The antibody Fv reviewed here covered an arginine-rich surface of a bacterial toxin, where loops and strands lay beside a helical patch bearing aromatic side chains. All structures and binding effects were computed with a model, and none was measured.

Target sequence: MADYRLSRLALADLKAIALYTRQTWGLAQAQQYLAELEEMILRLASNSHLGRACDEIRKGYRRIEQRRHVLFYRVRRSSRSAQSETVEIIRILHARMLPGEHLGEE

Starting design, numbered sequentially along each chain: VH: QVQLVQSGAEVKKPGASVKVSCKASGYTFLDYYMHWVRQAPGQGLEWMGETIPASGSPTYNEKFKGKATMTRDTSTSTAYMELSSLRSEDTAVYYCTIAKIGGPGLEYWGQGTLVTVSS VL: DIVMTQTPLSLSVTPGQPASISCRSSQSLLLPKGQNALEWYLQKPGQSPKLLIYKASKRYSGVPDRFSGSGSGTDFTLKISRVEAEDVGVYYCFQDPGFHSTFGQGTKLEIK

In silico complex, binder last:
């Protein structure tokens, strides 16, 4: 079973992407793009090493692109069981508008 | 340091196809979006599409869907754009250009490839 | 698609005088993080385009400080405080907030 969760900031990122896409290209395009982003998240949950390591940005972070957005994530392990892993989506940011130094709080 | 070297000029007849190459060097190929831009004689710049770093999956300008096919070979760090069913209106200079993930925009440009379509 | 409209399409300037080029988009380019997905490019005669300004107002490395960008949302301006002969060429605005990108029509700058 694939496990994932979105940080508070990543959820806000998704909502902002959906709103902007709807305003600019309409509801159908927004629904399609959100489905594409969700599909990528499910793929990451099934294969956490699908993205590339980006330790130069933040140690332990990985990234993968969906169109012009970059999903930043990490793999978290339960302190109760080393076999229990969850993909945490940290941020979903526009590829050209990434913050220089920080991706938000842990 | 960073270089994008495009294939040479091509002269084609209507109905033919052409494949323009863009050989990249001096950077990590998978850190950049590859874009294609055309410029017809005496005209402005026109964005044709891009491929994402992770998979090379393309997004096309609607005007060029069915006309252009954008691919790449990561083992040779080379991008390709194929134009099919050429018409005289396809006569233009075609540029490859790249944008780094997290970068400022279309930083580096190829020298351009003139494709001439004449009967 | 987002339509980019540049004005003027042609500009003739005496060396040492200022120049101003306007770019208007049909949709807001202001992204959720407060950054504008707008860039300015210069194509000098016979050359490939070169990046001048990104995020509406940030100068790219090596660009002289006489170039400045301003604006937000749908209205953007490129200014050259003192035009020099080497500034001749065609200036393009370019939008990149989402799926598809477009250039403005271009503004040809000439020396008077």
């Amino acid at each position: 079973m694939a496990d994932y969760r979105l940080s508070r900031l990543a959820l806000a990122d998704l909502k902002a992407i959906a709103l902007y896409t709807r305003q600019t290209w309409g509801l159908a395009q927004a629904q399609q793009y959100l489905a594409e982003l969700e599909e990528m998240i499910l793929r990451l949950a099934s294969n956490s090493h699908l993205g590339r390591a980006c330790d130069e940005i933040r140690k332990g972070y990985r990234r993968i692109e969906q169109r012009r957005h970059v999903l930043f994530y990490r793999v978290r392990r339960s302190s109760r069981s080393a076999q229990s892993e969850t993909v945490e989506i940290i941020r979903i940011l526009h590829a050209r508008m990434l913050p220089g130094e920080h991706l938000g709080e842990e | 340091q960073v270089q994008l070297v495009q294939s040479g000029a091509e002269v084609k007849k209507p109905g033919a196809s052409v494949k323009v190459s863009c050989k990249a060097s001096g950077y990590t190929f998978l850190d950049y979006y590859m874009h294609w831009v055309r410029q017809a004689p005496g005209q402005g710049l026109e964005w044709m599409g891009e491929t994402i770093p992770a998979s090379g999956s393309p997004t096309y300008n609607e005007k060029f869907k069915g006309k252009a096919t954008m691919t790449r070979d990561t083992s040779t760090s080379t991008a390709y754009m194929e134009l099919s069913s050429l018409r005289s209106e396809d006569t233009a200079v075609y540029y490859c250009t790249i944008a780094k993930i997290g970068g400022p925009g279309l930083e580096y440009w190829g020298q351009g490839t003139l494709v001439t379509v004449s009967s | 698609d987002i339509v980019m409209t540049q004005t003027p399409l042609s500009l003739s300037v005496t060396p040492g005088q200022p120049a101003s080029i306007s770019c208007r988009s049909s949709q807001s380019l202001l992204l959720p993080k407060g950054q504008n997905a707008l860039e300015w490019y210069l194509q000098k005669p016979g050359q490939s385009p070169k990046l001048l300004i990104y995020k509406a107002s940030k100068r790219y490395s090596g660009v002289p400080d006489r170039f400045s960008g301003s604006g937000s949302g749908t209205d953007f301006t490129l200014k050259i405080s003192r035009v020099e002969a080497e500034d001749v060429g065609v200036y393009y605005c370019f939008q990149d907030p989402g799926f598809h990108s477009t250039f403005g029509q271009g503004t040809k700058l000439e020396i008077k």

At the start, the heavy chain faced target Arg52, Arg63, Glu65 and Arg67, while the light chain covered target Tyr20, Thr24, Trp25, His94 and Arg96. Both chains reached target Arg68.

The first variant changed heavy alanine 54 to tyrosine, in CDR-H2, and predicted affinity rose. Alanine had offered a backbone hydrogen bond to target Glu65. Tyrosine kept that bond and laid its ring against target Leu50 and Ile64, probably covering nonpolar surface that a methyl group could not reach. This variant became the working design.

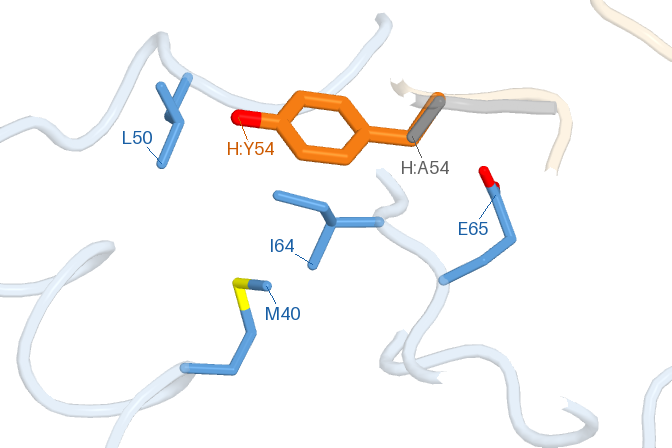
Heavy alanine 54 to tyrosine near target Leu50, Ile64 and Glu65, with the old side chain gray, the new one orange and target residues blue. Throughout, dashed lines are the polar contacts of just the one model drawn; some don't hold up in repeat predictions, and the text doesn't count them.

Changing heavy tyrosine 33 to phenylalanine, in CDR-H1, made the modelled interaction far weaker. Tyrosine had rested against target Arg67 and Ala95 and hydrogen-bonded to the Arg67 backbone. The variant could not be placed reliably on the toxin. Since only the hydroxyl was removed, that bond was probably an important anchor.

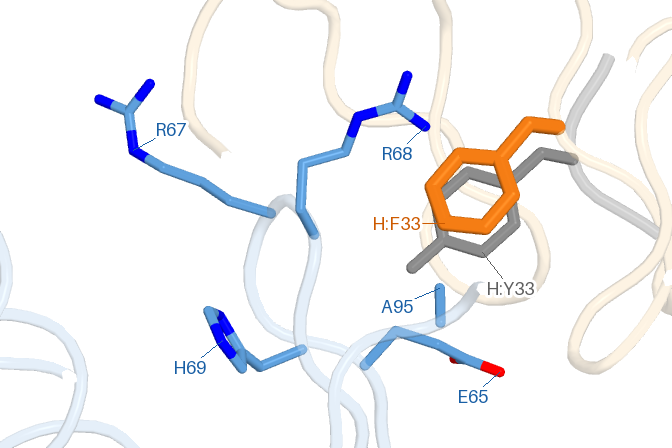
Heavy tyrosine 33 to phenylalanine, with target Glu65, Arg67 and Ala95.

Heavy leucine 106 to isoleucine, paired with light leucine 30 to aspartate, was strongly disfavored by the calculation. The heavy leucine, in CDR-H3, had only grazed target Arg96, and the light one, in CDR-L1, had only grazed target Tyr20. No dependable complex emerged, and such marginal contacts did not explain why.

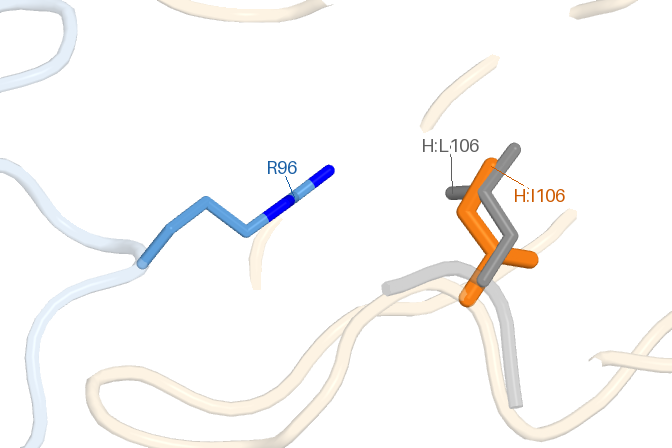
Heavy leucine 106 to isoleucine, with target Arg96.

With light alanine 37 changed to aspartate, in CDR-L1, the Fv was expected to be a weaker binder. Alanine had made no steady contact, whereas aspartate lay against target Arg96 without forming a salt bridge. Light Lys55 gained a hydrogen bond to the backbone of that arginine, but light Leu31 and Pro32 lost their hold on target Tyr20. In this setting, the loss on the helix may have outweighed the gain.

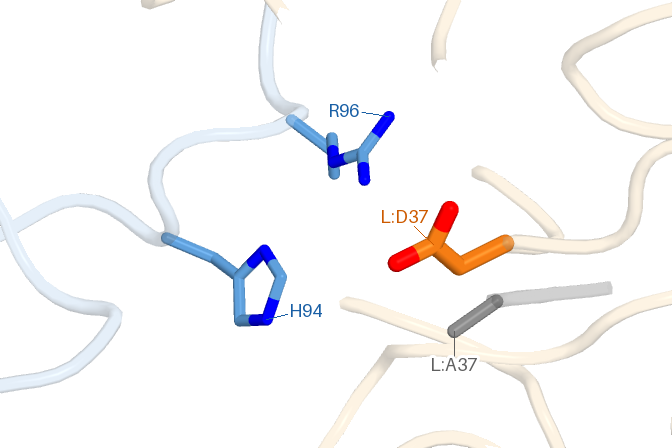
Light alanine 37 to aspartate, with target His94 and Arg96.

Predicted affinity fell on changing heavy glutamate 50 to tyrosine, in CDR-H2. Glutamate had formed a salt bridge with target Arg68, and tyrosine instead lay against both target Arg67 and Arg68. Light Leu31 and Pro32 again left target Tyr20. An aromatic ring can pair well with arginine, but here it apparently did not make up for those losses.

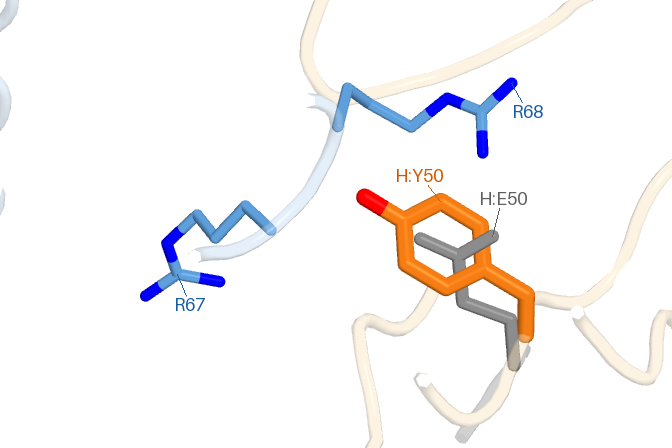
Heavy glutamate 50 to tyrosine, with target Arg67 and Arg68.

A variant combining heavy leucine 30 to phenylalanine with heavy tyrosine 33 to threonine was far inferior by the score. Heavy Leu30 had touched target Arg52 and bonded through its backbone to target Arg63. The model could not settle on a new arrangement. Threonine has a hydroxyl but is probably too short to reach the backbone of target Arg67, although the phenylalanine could also have contributed.

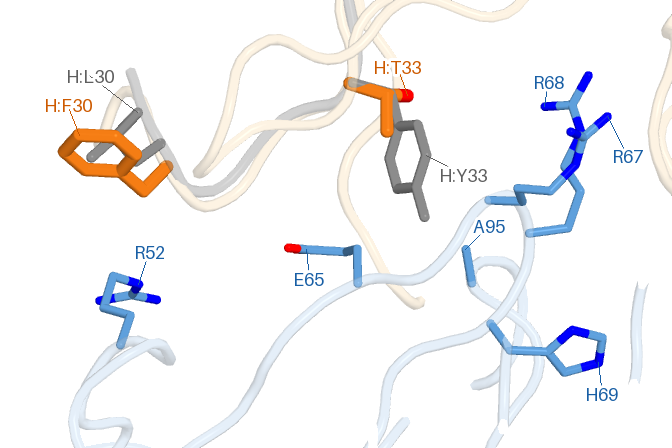
Heavy leucine 30 to phenylalanine and tyrosine 33 to threonine, with target Arg52, Arg67 and Ala95.

Heavy tyrosine 33 to threonine was next combined with light leucine 29 to methionine, and predicted affinity dropped sharply. Light Leu29, in CDR-L1, had only brushed target Tyr20, and the placement of this variant was also uncertain. Threonine was never tested alone, but all the heavy Tyr33 replacements fitted a need for a hydroxyl held out on a ring.

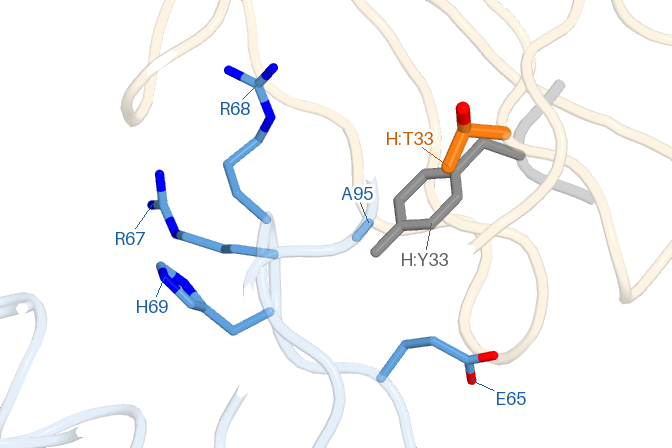
Heavy tyrosine 33 to threonine, with target Glu65, Arg67 and Ala95.

Together, heavy leucine 106 to phenylalanine and light proline 32 to histidine weakened the modelled interaction. Phenylalanine remained as peripheral to target Arg96 as leucine had been. In CDR-L1, proline had sat against target Ala16 and Tyr20, whereas histidine met target Met97 and His102, and light Leu31 also lost Tyr20. Drawing this loop away from the helix may have been costly, but the mutations were not separated.

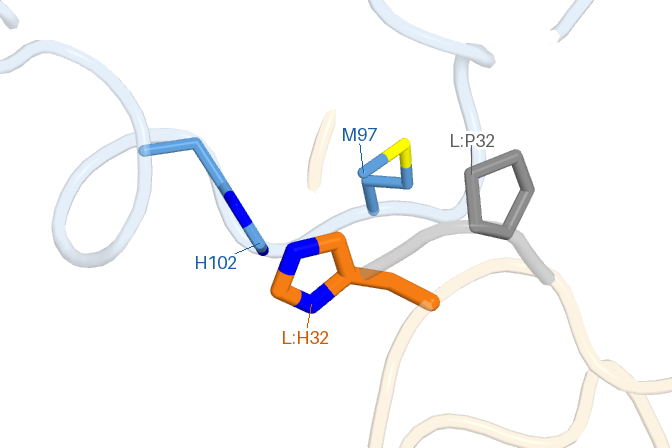
Light proline 32 to histidine, with target Met97 and His102 and the old binder laid onto the new pose.

Heavy glutamate 50 to tyrosine, light lysine 33 to aspartate and light phenylalanine 99 to asparagine were introduced together, and the calculation favored the result. Heavy Tyr50 gave up the salt bridge to target Arg68, but now hydrogen-bonded to the backbones of target Arg67 and Arg68 as well as lying against them. Light Lys33, in CDR-L1, had paired with target Asp13 while sitting near the like charge of target Arg91. Aspartate shed both interactions, kept contact with target Met97 and added His102. In CDR-L3, asparagine covered less than phenylalanine had, retaining target Trp25 and Tyr33 and the backbone bond to Arg68.

Relief of charge repulsion and the new hydrogen bonds were plausible gains, though no single mutation could be credited. Heavy Tyr50 had been disfavored alone, so either its companions changed its fit or they outweighed its cost. All three were carried into the working design.

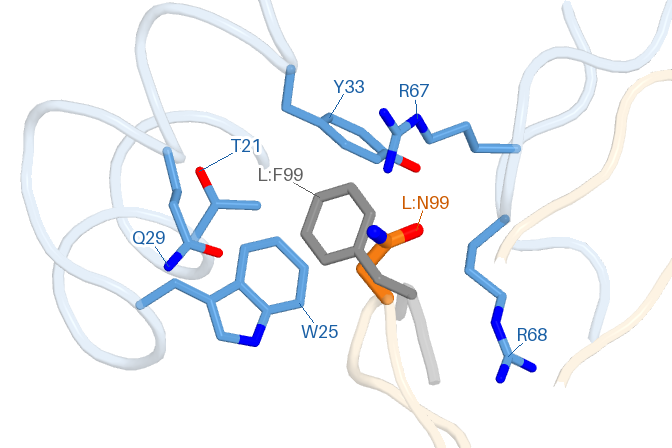
Light phenylalanine 99 to asparagine, with target Trp25, Gln29, Tyr33, Arg67 and Arg68.

The variant with heavy tyrosine 50 to lysine and light phenylalanine 94 to tyrosine was expected to be a much weaker binder. It yielded no trustworthy geometry. Lysine replaced the ring lying against target Arg67 and Arg68 with a positive charge, making repulsion a likely cause. Light Phe94, in CDR-L3, had scarcely reached target Arg96, but an effect of its replacement could not be excluded.

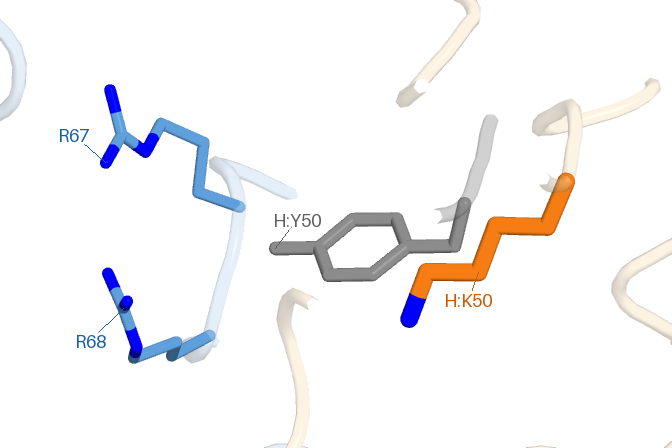
Heavy tyrosine 50 to lysine, with target Arg67 and Arg68.

Light aspartate 33 to valine was inferior by the score. Valine touched target Met97 and His102 just as aspartate had, while neighboring light Pro32 lost contact with Met97. These contacts explained little, though an acid may suit this generally basic surface better than a branched nonpolar group.

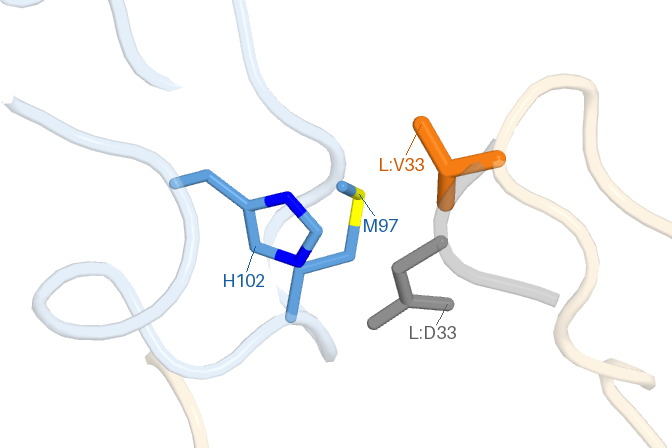
Light aspartate 33 to valine, with target Met97 and His102.

The modelled interaction became much weaker with heavy tyrosine 50 to phenylalanine, heavy glycine 102 to leucine and heavy glycine 105 to glutamine. Phenylalanine lacked the hydroxyl available for bonding to the target backbone at Arg67 and Arg68. In CDR-H3, Gly102 had formed a backbone-to-backbone hydrogen bond with target Ala95, and Gly105 had lain at the fringe of target Arg96. Larger side chains might have crowded or reshaped this loop, but without a reliable structure the cause stayed open.

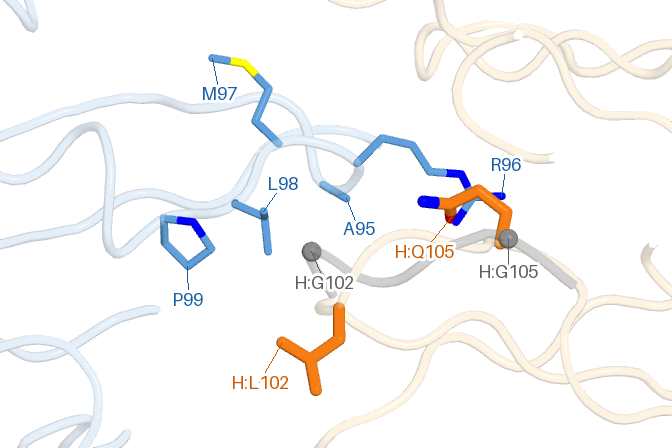
Heavy glycine 102 to leucine and glycine 105 to glutamine, with target Ala95, Arg96 and Met97 and the variant laid onto the earlier design's pose.

Heavy glycine 105 to leucine, light aspartate 96 to valine and light proline 97 to isoleucine together lowered predicted affinity greatly. In CDR-L3, Asp96 had formed salt bridges with target Arg68 and Arg96, and Pro97 had rested on target Tyr20. Both had bonded through their backbones to target His94. The variant's position on the toxin was unresolved. Losing the acid was a plausible cause, as was altering loop shape through the proline or glycine.

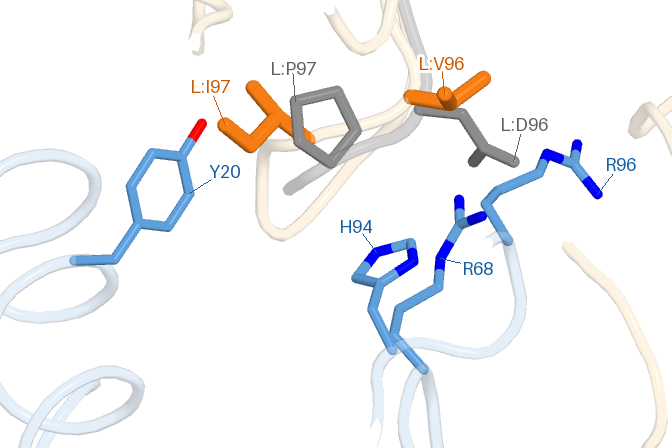
Light aspartate 96 to valine and proline 97 to isoleucine, with target Tyr20, Arg68, His94 and Arg96 and the variant laid onto the earlier design's pose.

Heavy threonine 59 to aspartate, combined with light alanine 37 to aspartate, raised predicted affinity. In CDR-H2, threonine had hardly met target Arg67, whereas aspartate formed a salt bridge with it. Light Asp37 again lay against target Arg96, and light Lys55 again bonded to that arginine's backbone. This time light Leu31 gained contact with target Tyr20, although light Ser28 lost its bond there. The salt bridge was an attractive explanation, but heavy Asp59 was not tested alone, and light Asp37 now had different neighbors. Both mutations joined the working design.

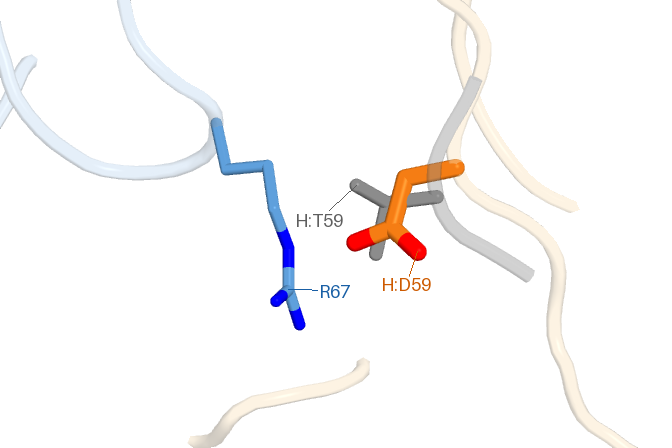
Heavy threonine 59 to aspartate, with target Arg67.

The calculation heavily disfavored heavy isoleucine 52 to asparagine together with light glutamate 39 to tryptophan. The isoleucine, in CDR-H2, had leaned on target Glu65, and the glutamate had formed a salt bridge with target Arg96. No credible complex was modelled. The loss of nonpolar contact, the exchange of an acid for a bulky ring, or both could have been responsible.

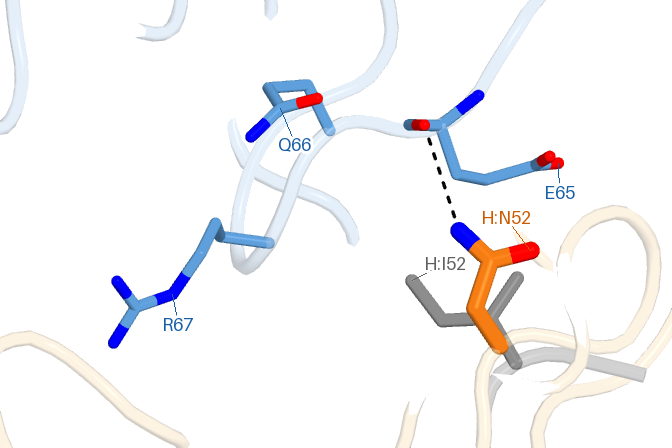
Heavy isoleucine 52 to asparagine, with target Glu65, Gln66 and Arg67.

The best design overall carried heavy Tyr50, Tyr54 and Asp59 with light Asp33, Asp37 and Asn99. It was expected to be a far stronger binder than the starting Fv, and its interface was modelled with confidence.

Final design: VH: QVQLVQSGAEVKKPGASVKVSCKASGYTFLDYYMHWVRQAPGQGLEWMGYTIPYSGSPDYNEKFKGKATMTRDTSTSTAYMELSSLRSEDTAVYYCTIAKIGGPGLEYWGQGTLVTVSS VL: DIVMTQTPLSLSVTPGQPASISCRSSQSLLLPDGQNDLEWYLQKPGQSPKLLIYKASKRYSGVPDRFSGSGSGTDFTLKISRVEAEDVGVYYCFQDPGNHSTFGQGTKLEIK

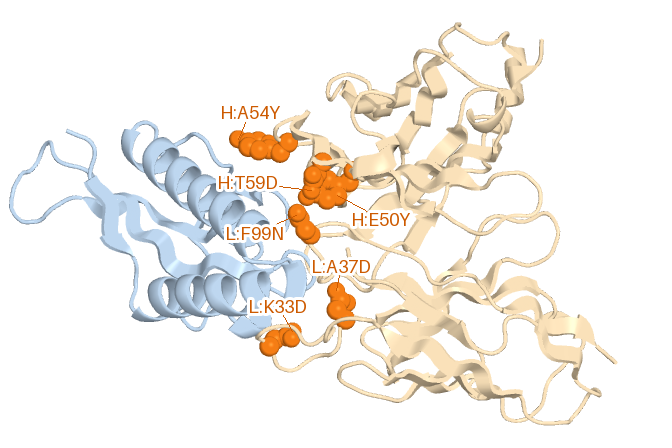
The whole final complex, with the target pale blue, the binder pale orange and side chains that differ from the start as orange spheres.

The predictions favored meeting this toxin's arginines with acids: heavy Asp31 at target Arg52 and Arg63, heavy Asp59 at target Arg67, light Asp96 at target Arg68 and Arg96, and light Glu39 at target Arg96. They also favored tyrosines able to combine ring contact with bonds to the target backbone. The clearest cases were heavy Tyr33 at target Arg67, and heavy Tyr54 along target Leu50, Gly51 and Ile64. At light position 33, aspartate was preferred to valine. Heavy Tyr50, light Asp37 and light Asn99 were favored only in combinations, and the first two were disfavored alone.

Above all, the calculation argued against removing the hydroxyl of heavy Tyr33. More tentatively, it argued against placing a positive charge beside target Arg67 and Arg68, removing the acids around target Arg96, enlarging heavy Gly102 or Gly105, and pulling CDR-L1 away from target Tyr20.